User: The target is a DUF5666 domain-containing protein from a Planctomycetaceae bacterium.

Target sequence: MKNRRVFLGTVLSLAGVCLLSDVRIADAKGGGTVTEISLSPVGGARGKGKAKYKVAGSERELQIEAELGRSLRGVSVQFLVNSNVVATLTTDAFGKVGFSANTKEGANVPNISPGTVVQVKRTGGAVLLQGTF

Starting binder: SAEARLARLMFDSNQFFERLKAAGAGPETREEFKRFTRRVNAEMDRLETNEERVREFEREFAELKRRLQ

Structure prediction before any mutation:
């Protein structure tokens, strides 16, 4: 129990990339909340991303963005939420890709709660970026 | 599991909705499909779902795909 604080100090220099995502919480206009996390490289991958989750009344919105670099231009990638694929997309000429789903617009939006893991992976390949809400 | 099947349904449903929009489906067709997706989102909010309930949604989705294509 007491070692969690010391371990977190040590793990933060390593896990700041993997285990402790930078989580930002803000009030949304209209009385909801917005939570944002960074998606960090894993397994020696390059790039960065973010995931943003909004809840306002019955409205839910999930946005995921990734910048994977020009070496990964025009490739198929998947966004995952707790190991479930929520989108399969092709990166643009700069290796960028984005996903947005809002229940107000008629989309299905997965459950997001504290501890939910978001991943970006190469279709049929390795996880490139990860973050945790 | 029921949760995994529901997550797959949500993925397939979102892909189909994008295809409807890309095909130029009108407001009435899109709104009809949205009524289905709202019910799926509500099922996602339930404290408990089961495979029988998910099968009912899957069946309705298949019917909508046939009729709205």
């Amino acid at each position: 129990m007491k070692n969690r604080r010391v371990f977190l100090g040590t793990v933060l220099s390593l896990a700041g990339v993997c285990l402790l995502s930078d989580v930002r919480i803000a009030d949304a206009k209209g009385g909801g909340t917005v939570t944002e996390i960074s998606l960090s490289p894993v397994g020696g991958a390059r790039g960065k991303g973010k995931a943003k989750y909004k809840v306002a009344g019955s409205e839910r919105e999930l946005q995921i963005e990734a910048e994977l670099g020009r070496s990964l231009r025009g490739v198929s990638v998947q966004f995952l939420v707790n190991s479930n694929v929520v989108a399969t997309l092709t990166t643009d000429a700069f290796g960028k890709v984005g996903f947005s789903a809002n229940t107000k617009e008629g989309a299905n939006v997965p459950n997001i709660s504290p501890g939910t893991v978001v991943q970006v992976k190469r279709t049929g390949g390795a996880v490139l970026l990860q973050g945790t809400f | 599991s029921a949760e995994a099947r529901l997550a797959r349904l949500m993925f397939d449903s979102n892909q189909f909705f994008e295809r409807l929009k890309a095909a130029g489906a009108g407001p009435e067709t899109r709104e009809e499909f949205k009524r289905f997706t709202r019910r799926v989102n509500a099922e996602m909010d339930r404290l408990e779902t089961n495979e029988e309930r998910v099968r009912e949604f899957e069946r309705e989705f298949a019917e909508l795909k046939r009729r709205l294509q």

Expert: All structures and binding changes discussed here are computational predictions, not measurements.

User: What does p.Phe11Val/p.Asp45Glu do to the starting binder?

Expert: Predicted binding is weaker. In the parent, Phe11 on the first helix rests against the target's strand residues Val85, Val86 and Ala87, while Asp45 on the second helix forms a salt bridge with target Arg60. The variant cannot be placed reliably. Valine may be too short to cover that strand, but the effects of the mutations cannot be separated.

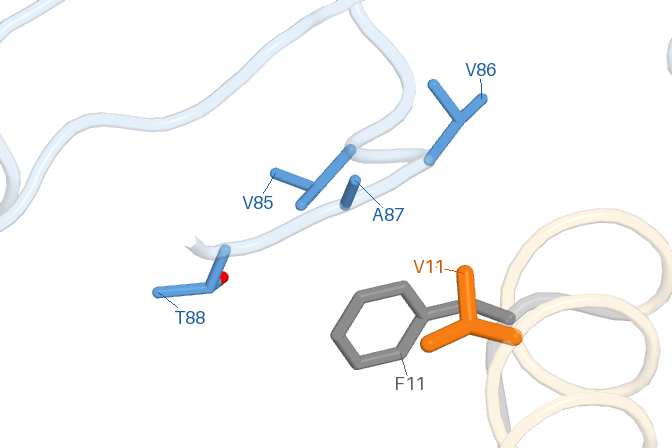
Binder p.Phe11Val beside target Val85, Val86 and Ala87, with the old side chain gray, the new one orange and target residues blue. Only one of the repeated predictions is pictured each time, with dashes for its possible hydrogen bonds; a bond that most other predictions lack is treated as absent in the text.

User: What about p.Phe17Trp?

Expert: Expected affinity is about the same, so the parent stays. Tryptophan preserves the first helix's contact with target Gly106 and adds a hydrogen bond to the backbone of target Glu105. Its ring has a donor that phenylalanine lacks, yet the extra bond brings no clear benefit.

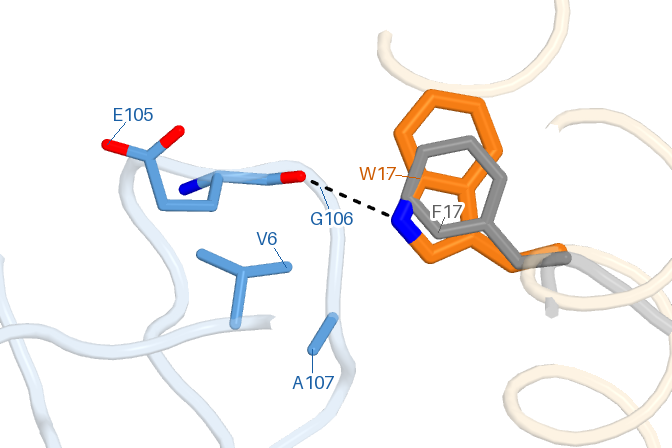
Binder p.Phe17Trp near target Glu105, Gly106 and Ala107.

User: How does p.Met10Tyr/p.Val40Met fare?

Expert: The modelled interface deteriorates. The parent's Met10 lies against the target loop at Asn108, Val109 and Pro110, and its Val40 meets Asn108 from the second helix. No dependable binding arrangement emerges for the variant. A rigid ring or a longer chain could crowd this loop, and either mutation might be responsible.

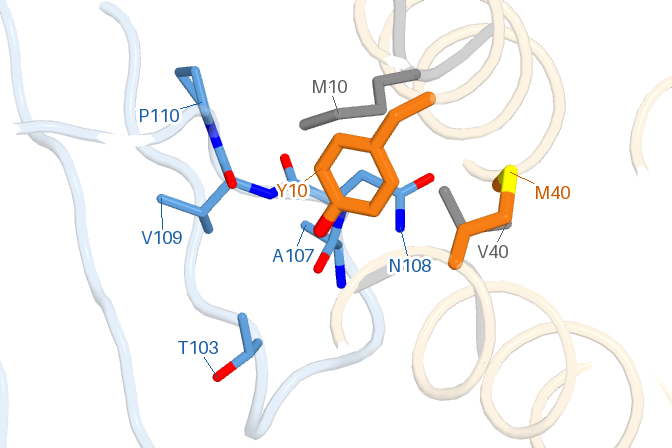
Binder p.Met10Tyr/p.Val40Met overlaid on the parent's pose, by target Asn108, Val109 and Pro110.

User: And p.Lys34Arg?

Expert: This mutation is expected to reduce affinity. Lys34, on the binder's second helix, touches target Glu105 and Gly106, whereas with arginine the binder's placement is uncertain. Since the positive charge is retained, the broader end of arginine may be the difficulty.

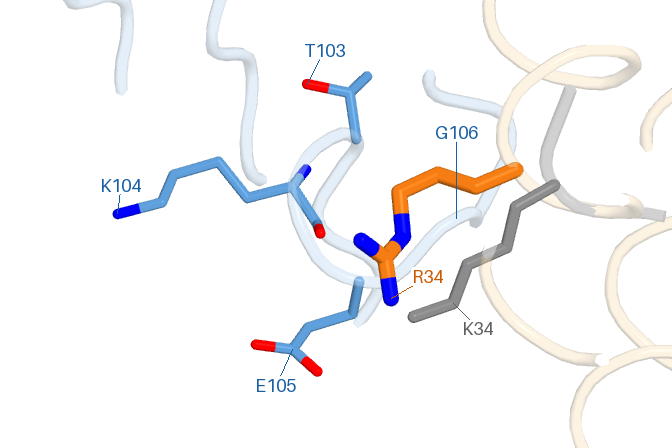
Binder p.Lys34Arg alongside target Lys104, Glu105 and Gly106.

User: What happens with p.Asn41Leu?

Expert: Binding is predicted to weaken. From the second helix, binder Asn41 contacts target Thr103 and hydrogen bonds to Asn108 and to the backbone of Ala107 and Val109. Leucine is similar in size but its side chain cannot form these bonds, which plausibly explains why the variant has no well-defined position on the target.

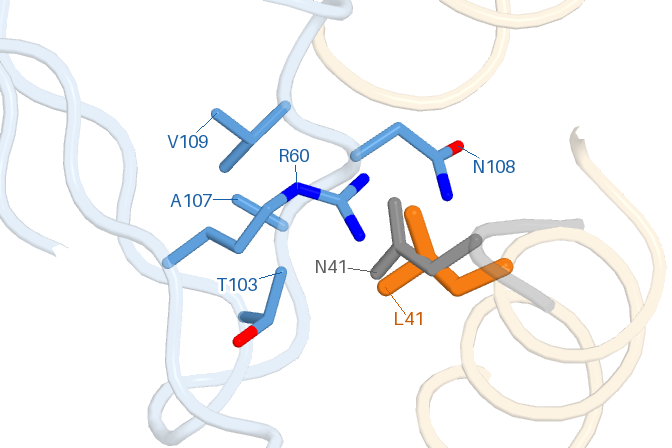
Binder p.Asn41Leu superimposed on the parent's pose, among target Thr103, Ala107, Asn108 and Val109.

User: What comes of p.Ala7Gly/p.Asn14Ile/p.Asn41Leu?

Expert: The modelled interface deteriorates, leaving the starting design as the parent. There, binder Ala7 touches target Asn84, and binder Asn14 lies against target Asn108 and bonds to its backbone. The variant's contacts are too uncertain to describe. Leu41 is already unfavorable alone, so this says little about the other mutations.

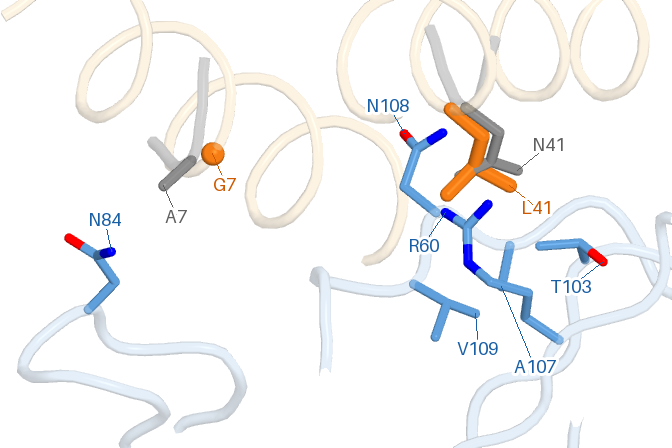
Binder p.Asn41Leu and p.Ala7Gly laid onto the parent's pose, with target Asn84, Thr103 and Asn108.

User: How about p.Met44Phe?

Expert: Predicted binding is weaker. Met44, on the binder's second helix, only grazes target Arg60, Val109 and Asn111. Phenylalanine yields no trustworthy arrangement of the complex, perhaps because a bulky, rigid ring fits poorly here.

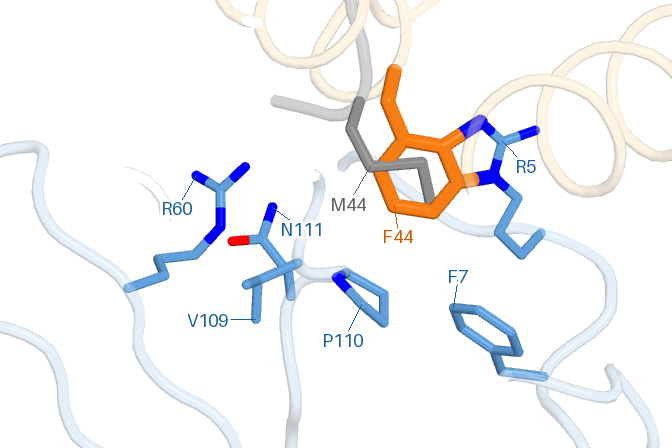
Binder p.Met44Phe near target Arg60, Val109, Pro110 and Asn111.

User: What is the result of p.Leu9Tyr/p.Met44Val?

Expert: Predicted binding is much stronger, and this variant becomes the parent. Leu9 on the first helix has no consistent target contact, but Tyr9 rests against target Asn108 and hydrogen bonds to it. Binder Val44 makes a backbone hydrogen bond to target Asn111, while binder Asn14 loses its packing against Asn108. The smaller valine may let the helix sit closer, though neither mutation can take sole credit.

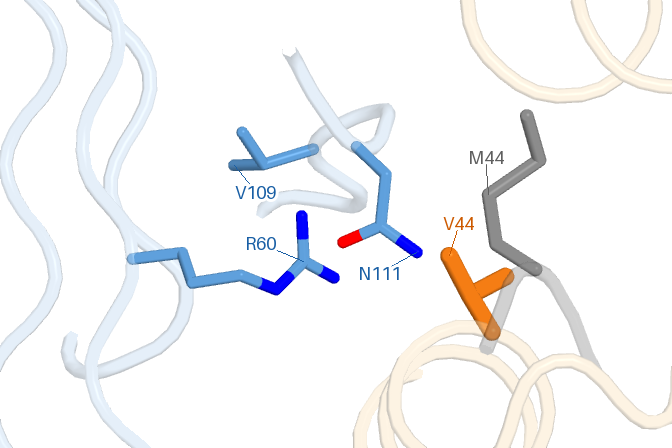
Binder p.Met44Val beside target Arg60, Val109 and Asn111.

User: What does p.Tyr9His do to this parent?

Expert: It is expected to reduce affinity sharply, so Tyr9 stays. Histidine does not maintain the contacts with target Asn108, and the first helix changes partners. Binder Phe11 trades target Val85 and Ala87 for Leu62, binder Ala7 trades target Asn84 for Pro110, and binder Arg8 picks up Asn84. This suggests that position 9 influences how the whole helix sits.

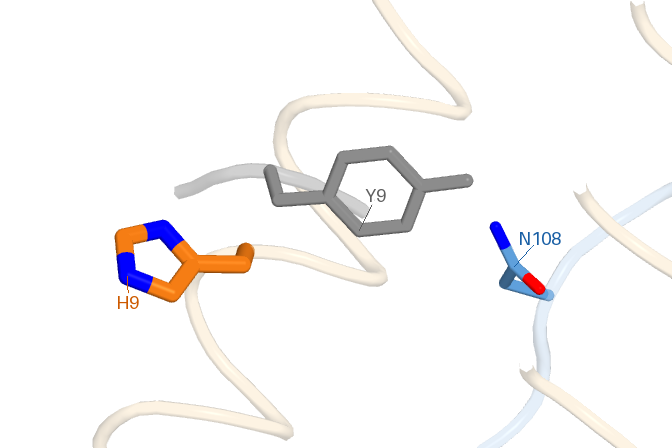
Binder p.Tyr9His with target Asn108.

User: And p.Leu47Ile?

Expert: Predicted binding is essentially unchanged, and the mutation is not kept. Leu47 on the second helix just brushes target Asn111, and isoleucine has no lasting contact. The bond from binder Val44 to Asn111 and the salt bridge from binder Asp45 to target Arg60 disappear without evident cost.

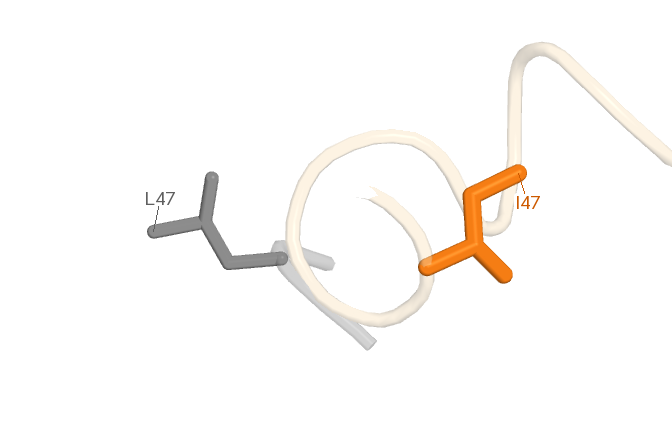
Binder p.Leu47Ile, with the parent laid onto the new pose and no target residue close enough to draw.

User: How does p.Lys34Glu/p.Asn41Val compare?

Expert: The modelled interface deteriorates greatly. In the parent, Lys34 touches target Gly106 and Asn41 bonds to the target loop from Ala107 to Val109. The variant has no reliable docking position. Valine removes the side-chain hydrogen bonds, and glutamate puts negative charge near target Glu105, so either or both could be to blame.

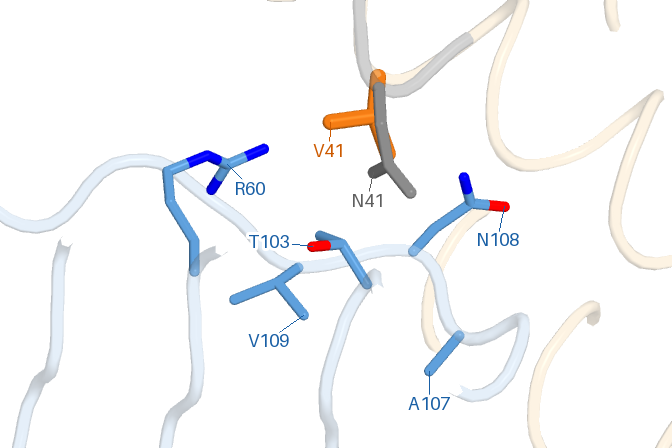
Binder p.Asn41Val overlaid on the parent's pose, near target Thr103, Ala107, Asn108 and Val109.

User: What about p.Asn41Asp?

Expert: This is expected to enhance affinity and is carried forward. Asp41 gives up asparagine's hydrogen bonds to the loop, stays against target Thr103 and forms a salt bridge with target Arg60. Binder Asn14 gains packing and a hydrogen bond with target Asn108, and binder Lys34 reaches target Glu105. Meanwhile, binder Val40 leaves Asn108, and binder Thr37 and Val44 lose their backbone bonds to the target. Unlike leucine or valine, aspartate seems able to exchange one polar interaction for another.

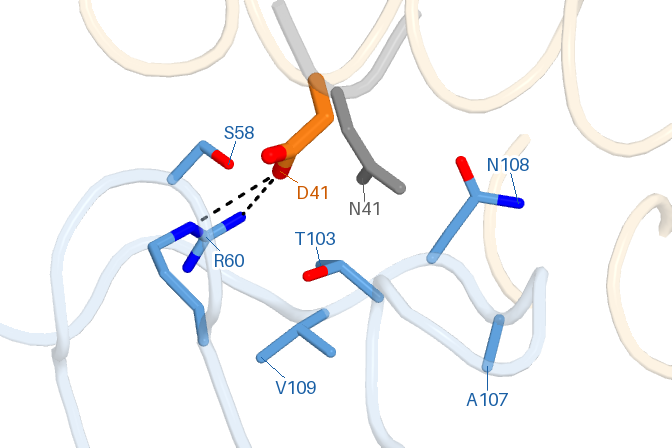
Binder p.Asn41Asp among target Arg60, Thr103 and Asn108.

User: What follows from p.Glu3Ser/p.Thr37Tyr?

Expert: Predicted binding is far weaker. The parent's Glu3, early in the first helix, hardly reaches target Asn82 and Asn84, whereas its Thr37 on the second helix sits against target Gly106 and Asn108. The variant cannot be positioned with confidence. Crowding of the loop by tyrosine is a reasonable guess, although that mutation is not isolated.

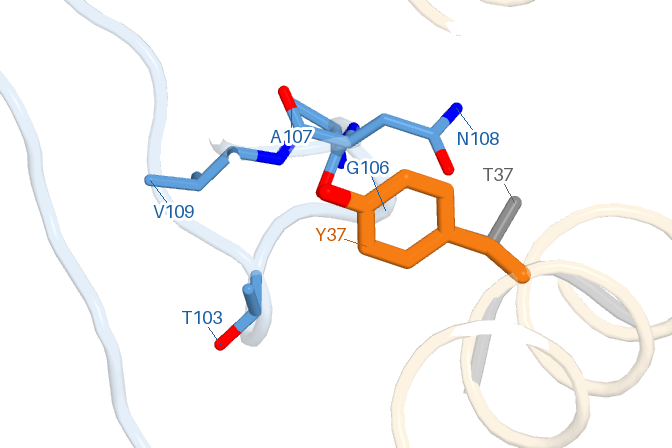
Binder p.Thr37Tyr superimposed on the parent's pose, beside target Gly106, Ala107 and Asn108.

User: How does p.Phe17Trp/p.Asp41Asn/p.Asp45Glu turn out?

Expert: The modelled interface improves, making this the parent. Binder Trp17 keeps the contact with target Gly106, leans on Glu105 and bonds to its backbone. Binder Asn41 recovers its loop hydrogen bonds, while the salt bridge to target Arg60 passes to binder Glu45, whose predecessor only skims target Asn111. The contacts that binder Thr37, Val40 and Val44 lose with Asp41 return, and those that Asn14 and Lys34 gain go away. The longer glutamate may let the binder hold Arg60 and the loop together, but the gain belongs to the combination.

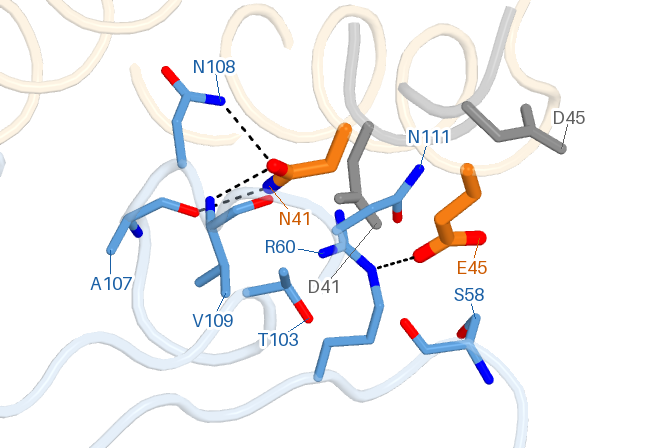
Binder p.Asp41Asn and p.Asp45Glu with target Arg60, Ala107, Asn108, Val109 and Asn111.

User: What does p.Glu3Lys do?

Expert: Expected affinity holds roughly level, and Glu3 remains. Either side chain makes only glancing contact with target Asn84, which may be why the charge reversal is tolerated. Binder Glu45 loses its hold on target Arg60 and binder Val44 its bond to target Asn111, suggesting that neither interaction is essential.

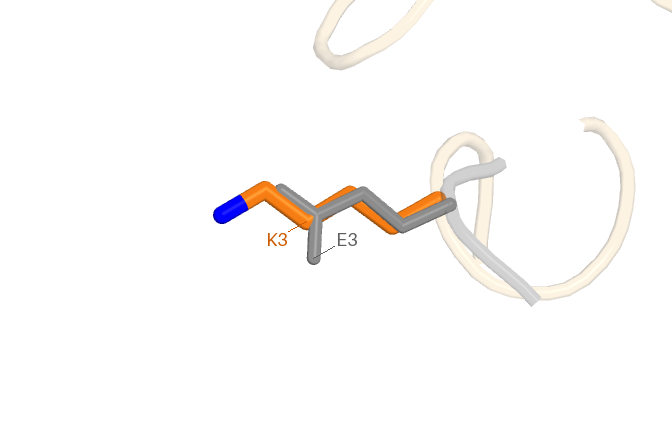
Binder p.Glu3Lys, with no target residue near enough to be shown.

User: And p.Thr37Ser/p.Asn50Asp?

Expert: Predicted binding is stronger, and both mutations are kept. Like threonine, binder Ser37 bonds to the backbone of target Gly106 and uses its own backbone to bond to target Asn108, but it replaces threonine's packing with a further hydrogen bond to Asn108. Binder Val44 now rests against target Asn111 instead of bonding to it, and binder Tyr9 loses its Asn108 contacts. Position 50, in a binder loop, has no persistent target contact before or after. Serine is thus the likelier contributor, though an effect of Asp50 cannot be excluded.

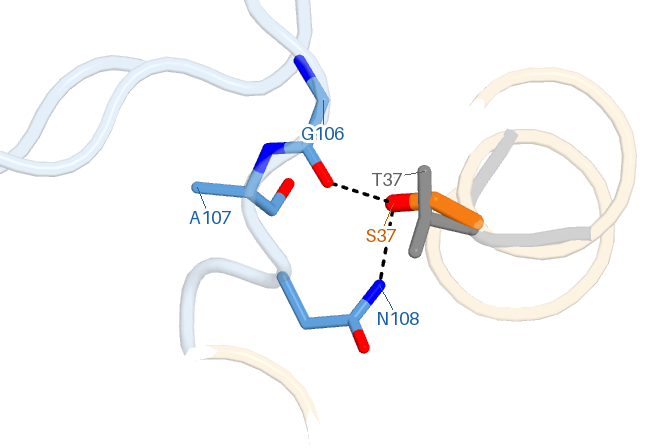
Binder p.Thr37Ser next to target Gly106, Ala107 and Asn108.

User: What happens with p.Glu3Tyr/p.Val44Leu?

Expert: The pair is expected to reduce affinity and is dropped. Binder Tyr3 turns a marginal contact with target Asn82 into packing and a hydrogen bond, and binder Leu44 touches target Pro110 and Asn111 just as valine does. Binder Asn41 gains a backbone bond to target Arg60, while binder Met10 loses target Val109. These contacts do not clearly explain the decline.

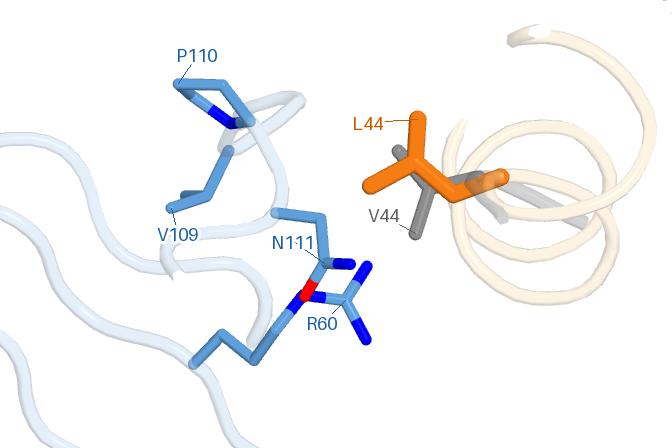
Binder p.Val44Leu near target Arg60, Pro110 and Asn111.

User: How about p.Glu3Arg/p.Val44Pro?

Expert: The modelled interface deteriorates, so the parent stands. Binder Arg3 remains peripheral, and binder Pro44 contacts target Arg60 and Asn111 in place of Pro110 and Asn111. Target Asn108 gains packing from binder Asn14 but loses Ser37's backbone bond, Val40's packing and Asn41's hydrogen bond. Proline may distort the second helix, although its effect is not separated from arginine's.

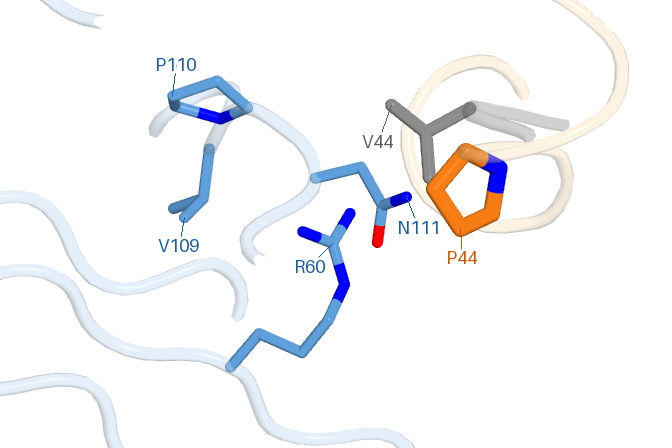
Binder p.Val44Pro beside target Arg60, Pro110 and Asn111.

User: Which design is best overall, and what does this target want from a binder?

Expert: The best carries p.Leu9Tyr/p.Phe17Trp/p.Thr37Ser/p.Met44Val/p.Asp45Glu/p.Asn50Asp. Its predicted binding is much stronger than the starting design's, and its interface is modelled with confidence.

Final binder: SAEARLARYMFDSNQFWERLKAAGAGPETREEFKRFSRRVNAEVERLETDEERVREFEREFAELKRRLQ

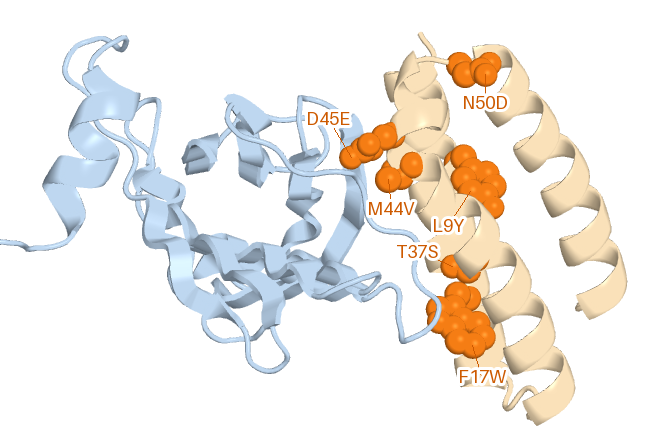
The whole final complex, with the target pale blue, the binder pale orange and side chains that differ from the start as orange spheres.

The predictions favor a binder whose helices grip the target loop from Thr103 to Asn111, with hydrogen bonds centered on Asn108. Binder Ser13, Asn14, Ser37 and Asn41 supply those bonds, and Trp17 reaches the backbone of target Glu105. Nonpolar binder residues surround them: Met10, Val40 and Val44 on the loop, and Ala7 and Phe11 on the target strand from Asn84 to Ala87.

On the binder, position 41 does best with a polar side chain, either asparagine for the loop or aspartate for target Arg60. Tyrosine is strongly preferred to histidine at 9, although neither Tyr9 nor Glu45 has a steady contact in the final complex. Combined mutations point to a small hydroxyl side chain at 37 and a compact valine at 44. The predictions disfavor hydrophobic residues at 41, phenylalanine at 44 and arginine at 34, and, less certainly, a large ring at 37 or leucine or proline at 44.